# Fitting a helical minibinder to a Hymenobacter protein

The surface this binder covered was a patch of strands and loops, with exposed valines, leucines and an isoleucine alongside an arginine and several amide side chains. It belonged to a T9SS type A sorting domain-containing protein from Hymenobacter sp.

The target sequence, possibly a single domain: VAGYLIPTRVLATQSQQQRDEMVELYPNPASTELTVRLPVSSKTPVQVSLLTVLGKTVQTTAIASGQLQQGAKLNLSDVANGLYIVQLRSSAGTFTKRVVIQH

The 68-residue starting binder: SLEKIRKLISRIADEAVENDNPLEAGRRVLRILKENGFSDEEIEELMEEFEEQLADRYLEYWRRRQQG

Co-folded model of the target and the binder:
């Protein structure tokens, strides 16, 4: 019988990947300045951190969600070239995105 | 040997981009270097090399996705 085939792949949670996709970073690669946009409301300032691939914090700052909704600018002048992770921690959750810094 | 370690690091960088998990890849490379007895100075140099290799691969990956 040519039966109805149900995919055997169990759905993995997609919610974290969808939240991370809400983060906009530009330009990428970035040089001295990076604009970070996150269109979510947060009751408290969002903690924005730049991490190395070992998870070491290179910069951190608190930014109001209204500024992140419009696009907040980070100064990268003192950051060495390489791959970094931008982490945004808010009351709505944690968001991450990769960026390459290239001067 | 150092050459074998560099080839392994290169493969880990490829996998890290495909899996989009650079923090896990970084920890894995660090563990391998420590297990193979590299000095702190050698580890610092090799981790910098890894970070640059990973950046290059992410740039290439993003470029290909933008062009289809």
């Amino acid at each position: 019988v040519a039966g109805y085939l149900i995919p055997t792949r169990v759905l993995a949670t997609q919610s974290q990947q969808q939240r991370d996709e809400m983060v906009e970073l530009y330009p990428n690669p970035a040089s001295t300045e990076l604009t970070v946009r996150l269109p979510v409301s947060s009751k408290t300032p969002v903690q924005v951190s730049l991490l190395t691939v070992l998870g070491k914090t290179v910069q951190t700052t608190a930014i109001a969600s209204g500024q992140l909704q419009q696009g907040a600018k980070l100064n990268l002048s003192d950051v060495a070239n390489g791959l970094y992770i931008v982490q945004l921690r808010s009351s709505a959750g944690t968001f991450t995105k990769r960026v390459v810094i290239q001067h | 040997s150092l050459e074998k370690i560099r080839k392994l690091i290169s493969r880990i960088a490829d996998e890290a981009v495909e899996n989009d998990n650079p923090l896990e890849a970084g920890r894995r490379v660090l563990r391998i270097l420590k297990e193979n007895g590299f000095s702190d100075e050698e580890i610092e140099e090799l981790m910098e090399e890894f970070e640059e290799q990973l950046a290059d691969r992410y740039l290439e990956y993003w470029r290909r996705r933008q062009q289809g």

Every structure here was modeled, and every binding outcome was predicted rather than measured. In each round, a script mutated the baseline, meaning the best design so far.

## Round 1: Glutamate in place of Asp20, serine in place of Leu23, isoleucine in place of Leu59

The binder's Asp20 formed a salt bridge with target Arg98. Its Leu23 rested against target Val53, Leu54 and Ile85, and its Leu59 against target Pro29 and Val100.

The mutations yielded a binder predicted to grip less firmly, with no reliable pose. Polar serine may have suited that greasy patch poorly, but its effect was not isolated.

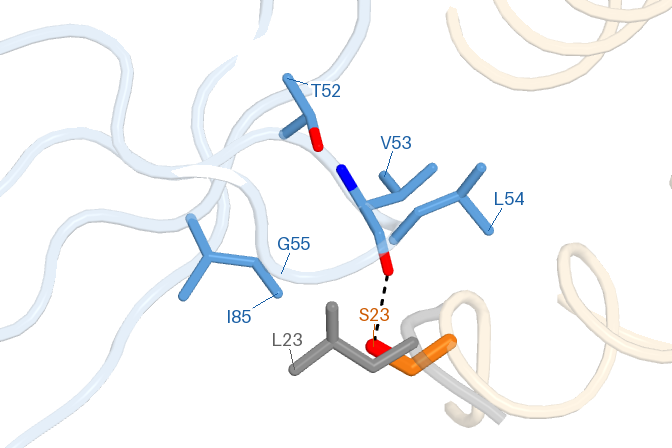
Serine in place of Leu23, with the old side chain gray, the new one orange, and target residues including Val53, Leu54 and Ile85 blue. The close-ups each come from a single predicted structure, whose polar contacts are dashed; only those that persist from model to model count as bonds in the text.

## Round 2: Glutamine in place of Met47

Met47, in the binder's third helix, lay against target Leu54. The glutamine variant showed poorer predicted binding and could not be placed with confidence. An amide was probably a worse partner for leucine.

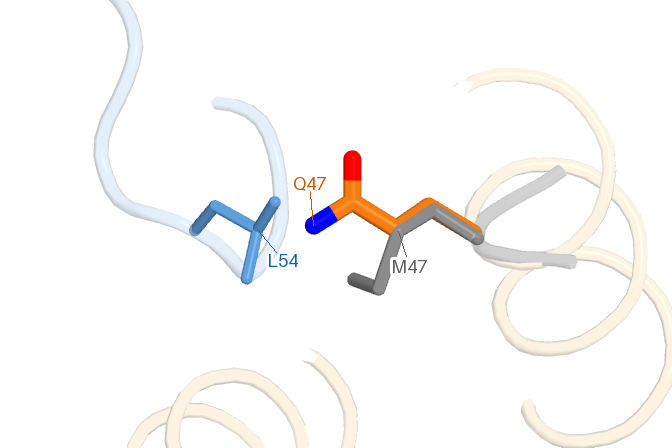
Glutamine in place of Met47, beside target Leu54.

## Round 3: Leucine in place of Arg27

Arg27, in the binder's second helix, only grazed target Leu54. The leucine variant lost predicted affinity. No dependable complex emerged to explain why.

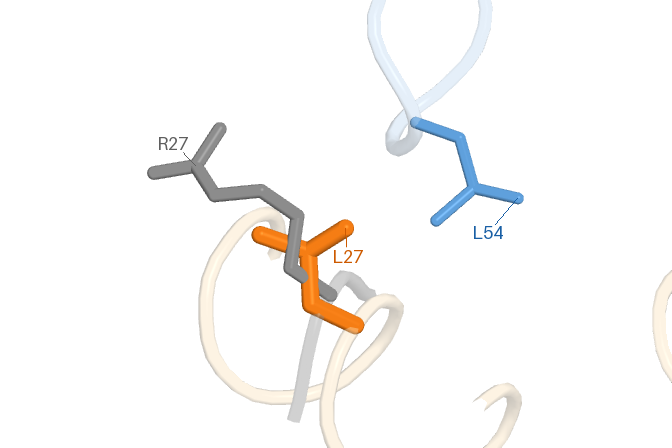
Leucine in place of Arg27, near target Leu54.

## Round 4: Tyrosine in place of Phe50

The binder's Phe50 brushed target Val53. Tyrosine gave a binder expected to hold less firmly. Its position was uncertain, leaving the cost of the added hydroxyl unexplained.

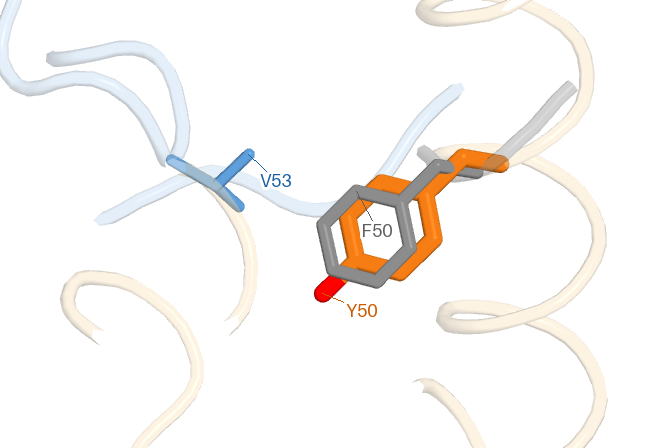
Tyrosine in place of Phe50, near target Val53.

## Round 5: Alanine in place of Tyr58

The binder's Tyr58 leaned on target Leu83 and Arg98. The alanine variant showed poorer computed binding and no convincing pose. The ring's contacts may have mattered in this particular sequence.

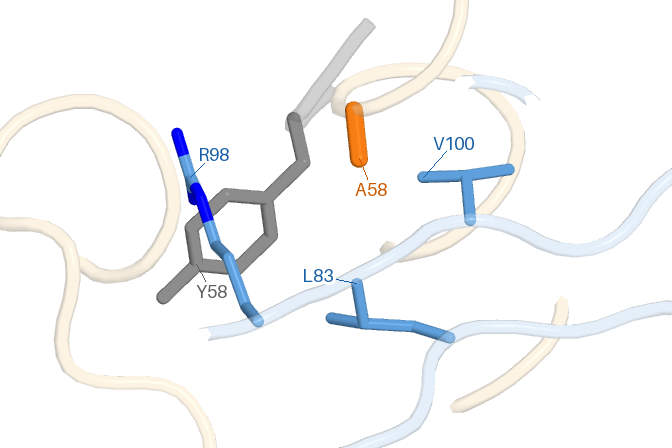
Alanine in place of Tyr58, with target Leu83, Arg98 and Val100.

## Round 6: Glycine in place of Leu23 and Ala25, tyrosine in place of Trp62

The binder's Leu23 covered target Val53, Leu54 and Ile85, its Ala25 had no lasting contact, and its Trp62 met target Asn28, Arg98 and Val100.

This variant lost predicted affinity and had no reliable pose. Two flexible glycines may have loosened the second helix, though the mutations could not be judged separately.

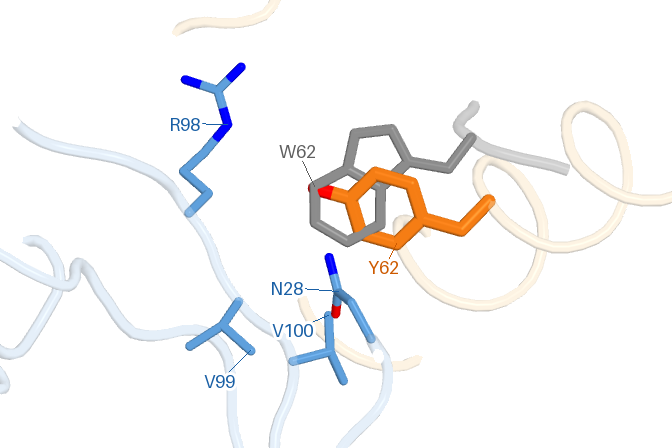
Tyrosine in place of Trp62, with target Asn28, Arg98 and Val100.

## Round 7: Methionine in place of Leu23

The baseline was still the starting design, with Leu23 against target Val53, Leu54 and Ile85. Methionine yielded a binder predicted to grip far more firmly, and it became the baseline.

Met23 touched target Val53 and Ile85. It gained no partners, so its flexible, unbranched chain presumably just fitted this hydrophobic surface better.

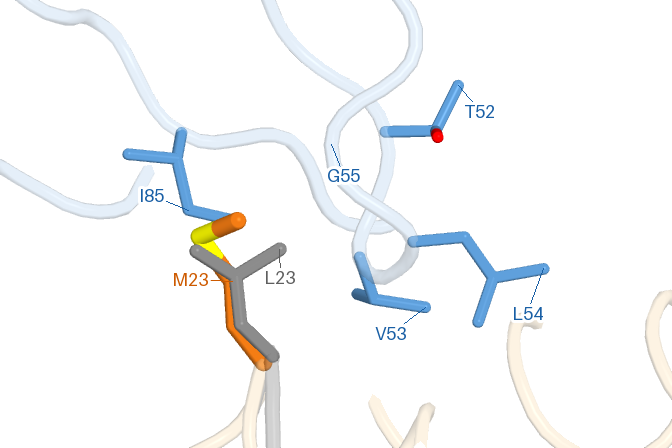
Methionine in place of Leu23, with target Val53, Leu54 and Ile85.

## Round 8: Alanine in place of Gly26

Gly26, in the binder's second helix, scarcely reached target Val53 and Leu54. The alanine variant showed better predicted binding and was kept. Its methyl group nestled against both residues, probably filling a small gap while steadying the helix.

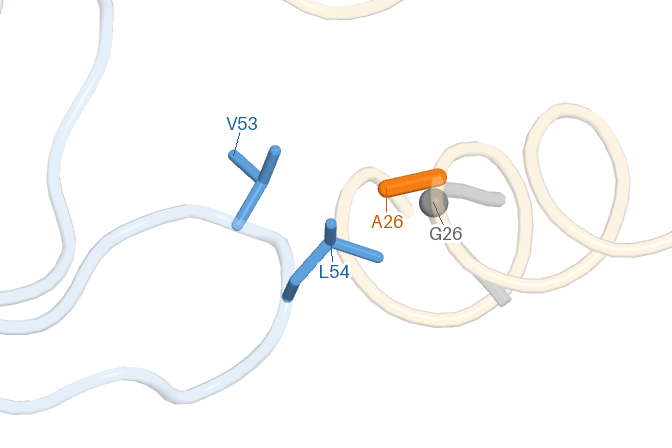
Alanine in place of Gly26, beside target Val53 and Leu54.

## Round 9: Histidine in place of Met23, phenylalanine in place of Arg27, glutamine in place of Leu59

The binder's Met23 contacted target Val53 and Ile85, its Arg27 skimmed target Leu54, and its Leu59 met target Pro29 and Val100. The variant suffered a large loss of predicted affinity.

His23 hydrogen-bonded to the backbone of target Val53 and, like Phe27, lay against target Leu54. Gln59 kept leucine's partners. Putting polar groups on two hydrophobic spots probably outweighed the new contacts.

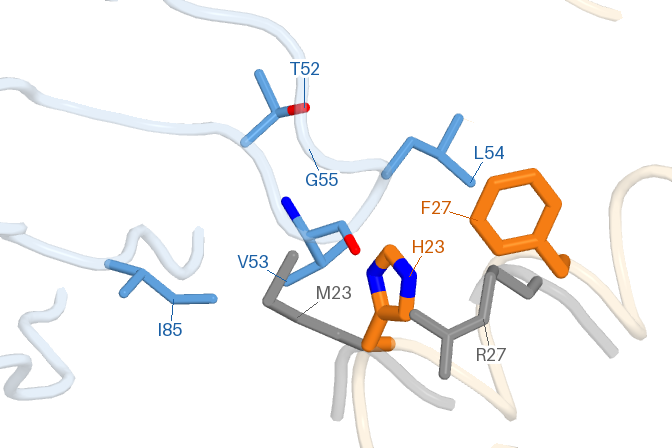
Histidine in place of Met23 and phenylalanine in place of Arg27, with target Val53, Leu54 and Ile85.

## Round 10: Tyrosine in place of Trp62

The binder's Trp62 sat against target Asn28, Arg98 and Val100. Tyrosine alone gave a firmer predicted grip and was carried forward.

Tyr62 still touched target Asn28 and Val100, and hydrogen-bonded to the backbone of Arg98. The binder's Leu59 and Arg63 reached target Gln102, and its Gln66 bonded to the backbone of target Asn28, although its Ala55 left target Val100. The smaller ring may have let this end of the helix settle. In hindsight, that cast suspicion on the glycines of round 6.

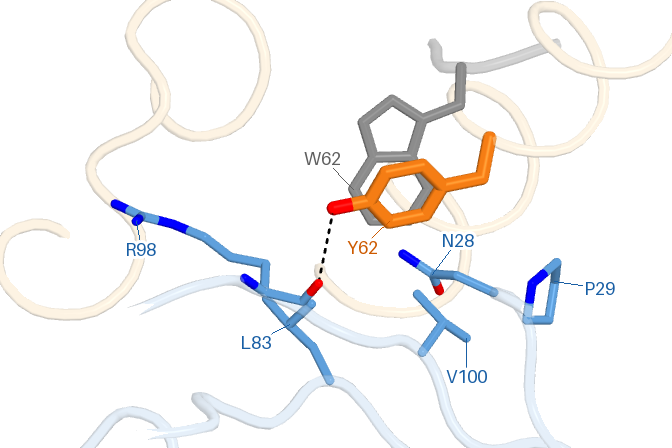
Tyrosine in place of Trp62, with target Asn28, Pro29, Arg98 and Val100.

## Round 11: Alanine in place of the binder's Leu54

The binder's own Leu54 spanned target Val53 and Leu83. The alanine variant showed far poorer predicted binding. Ala54 hardly reached target Leu83, and the hydrogen bonds from binder Arg63 and Gln66 disappeared. The shorter side chain likely left a hollow in the interface.

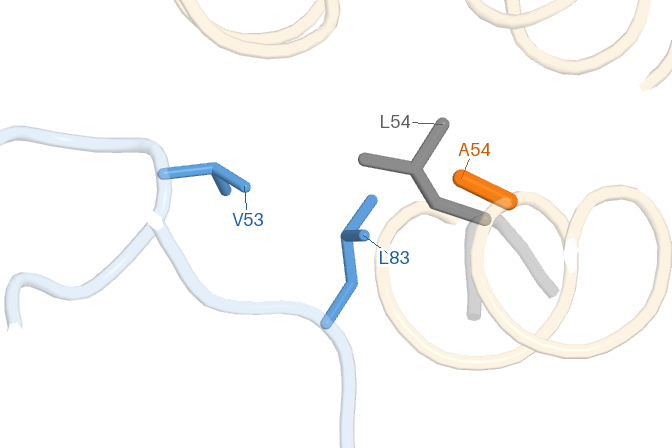
Alanine in place of binder Leu54, with target Val53 and Leu83.

## Round 12: Glutamine in place of Asn36, phenylalanine in place of Ala55, tryptophan in place of Tyr61

The binder's Ala55 touched target Gly82 and Leu83, while its Asn36 and Tyr61 had no regular target partners. The variant gained predicted affinity, and all three mutations stayed.

Phe55 spread across target Asn81, Gly82, Val100 and Gln102. Trp61 grazed target Arg98, and Gln36 stayed clear. Phenylalanine's broad face was a plausible contributor, but it was not tested alone.

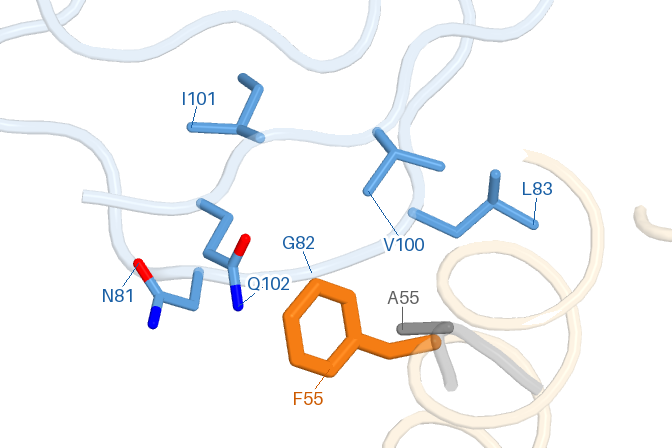
Phenylalanine in place of Ala55, with target Asn81, Gly82, Val100 and Gln102.

## Round 13: Glutamine in place of Arg27, glutamate in place of Leu30, isoleucine in place of the binder's Leu54

The binder's Arg27 brushed target Leu54, its Leu30 pressed on that same residue, and its Leu54 bridged target Val53 and Leu83. The resulting binder was predicted to grip less firmly.

Gln27 and Glu30 made no lasting contact, while Ile54 retained only target Leu83. Thinner hydrophobic cover over the target's Val53–Leu54 loop was a likely cause.

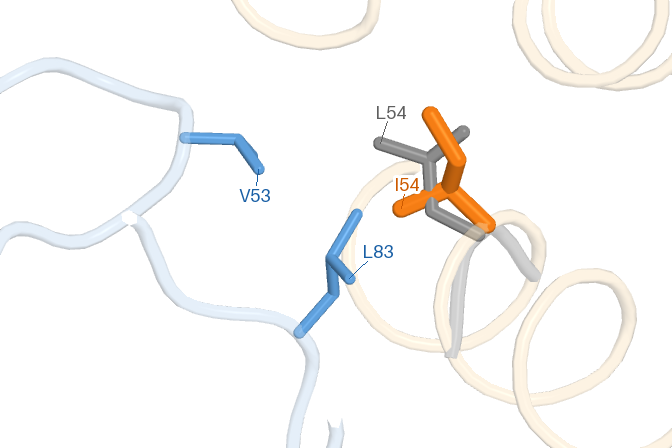
Isoleucine in place of binder Leu54, with target Val53 and Leu83.

## Round 14: Arginine in place of Glu24

The binder's Glu24 had no persistent contact with the target. The arginine variant showed essentially unchanged predicted binding and was not kept. Arg24 also stayed clear, which probably explained why reversing the charge mattered little.

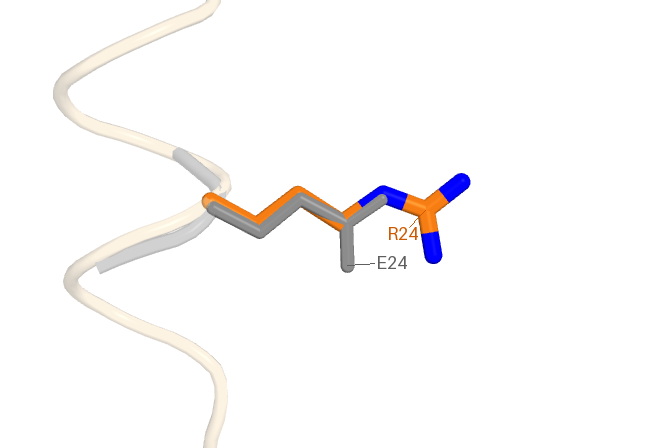
Arginine in place of Glu24, with no target residue close enough to draw.

## Round 15: Histidine in place of Asp20, glutamate in place of Arg27 and Met47

Asp20, in a binder loop, paired with the charge of target Arg98. The binder's Met47 and, faintly, Arg27 touched target Leu54. This variant lost predicted affinity.

His20 hydrogen-bonded to target Arg98, Glu27 lost contact, and Glu47 remained against target Leu54. Losing the salt bridge and setting a charge beside leucine could both have hurt.

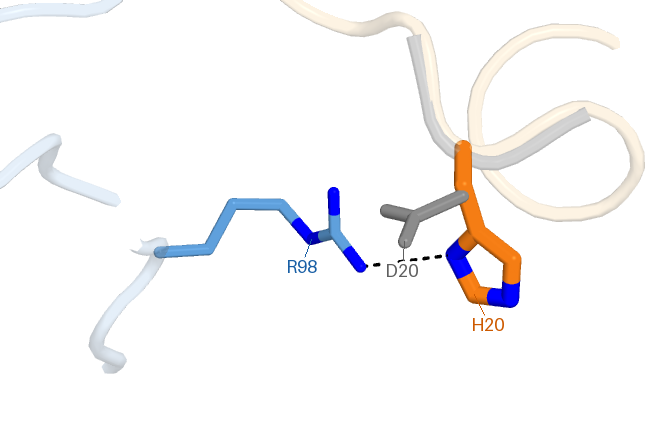
Histidine in place of Asp20, beside target Arg98.

## Round 16: Glutamate in place of Asp56

Asp56, in the binder's third helix, did not consistently touch the target. Glutamate yielded a binder predicted to grip about as firmly, so the baseline stood. With the same charge and still no contact, it presumably changed little.

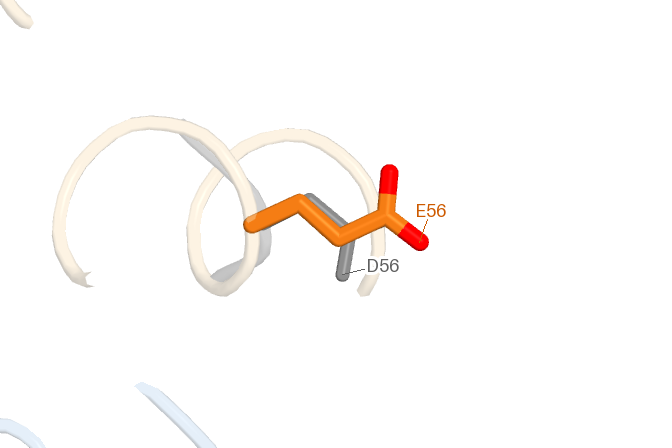
Glutamate in place of Asp56, with no target residue near enough to show.

## Round 17: Arginine in place of Glu24, asparagine in place of Gln53, glycine in place of Tyr58

Of these binder residues, only Tyr58 steadily engaged the target, at Leu83 and Arg98. The variant showed better predicted binding and became the baseline.

Arg24 and Asn53 stayed clear, Gly58 skimmed target Leu83 and Val100, and the backbone of binder Val17 gained a hydrogen bond to target Arg98. Removing the ring had hurt in round 5, but with new neighbors at binder positions 55, 61 and 62, it may have relieved crowding. Glycine's contribution was not isolated, however.

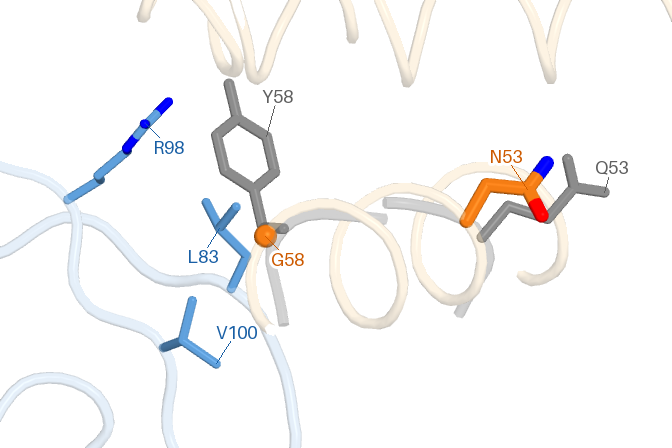
Glycine in place of Tyr58 and asparagine in place of Gln53, with target Leu83, Arg98 and Val100.

## Round 18: Glutamine in place of Ala26

The binder's Ala26 was tucked against target Val53 and Leu54. The glutamine variant lost a great deal of predicted affinity and had no trustworthy pose. A space that suited a methyl group probably could not take a longer, polar chain.

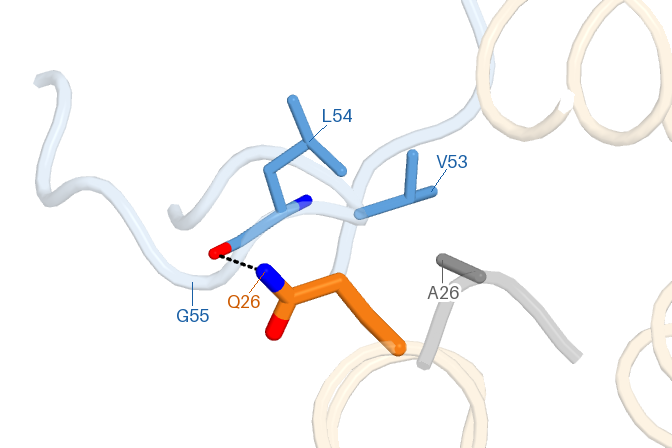
Glutamine in place of Ala26, with target Val53, Leu54 and Gly55.

## Round 19: Glutamine in place of Leu59

The binder's Leu59 lay against target Pro29, Val100 and Gln102. Glutamine gave a binder expected to hold less firmly. Gln59 hydrogen-bonded to target Gln102, apparently too little to repay the lost hydrophobic packing.

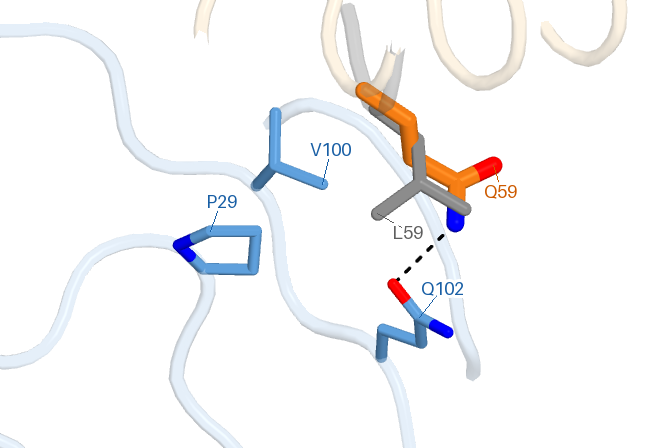
Glutamine in place of Leu59, with target Pro29, Val100 and Gln102.

## The final design

The best design came from round 17 and also carried the mutations of rounds 7, 8, 10 and 12. It was predicted to bind far better than the start, with a confidently modeled interface.

Its sequence: SLEKIRKLISRIADEAVENDNPMRAARRVLRILKEQGFSDEEIEELMEEFEENLFDRGLEWYRRRQQG

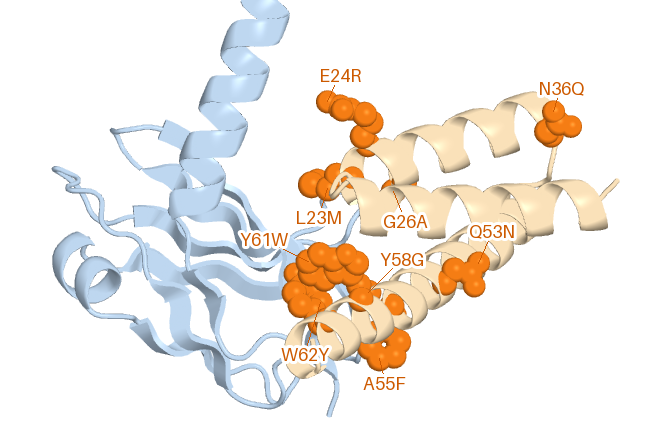
The final complex, with the target pale blue, the binder pale orange and side chains that differ from the start as orange spheres.

## What this target wanted

Around target Val53, Leu54, Leu83 and Ile85, the predictions favored closely fitted hydrophobic side chains: methionine at binder positions 23 and 47, a small alanine at 26, and leucine at 54.

Around target Val100, they favored leucine at binder position 59 and a hydrogen-bonding tyrosine at 62. Phenylalanine at 55 and glycine at 58 belonged to improved designs, though only alongside other mutations. The binder's Asp20 supplied a charged partner for target Arg98.

The predictions argued against polar residues at binder positions 23, 47 and 59, a long side chain at 26, and shrinking 54. A new hydrogen bond looked most useful when the surrounding hydrophobic packing survived.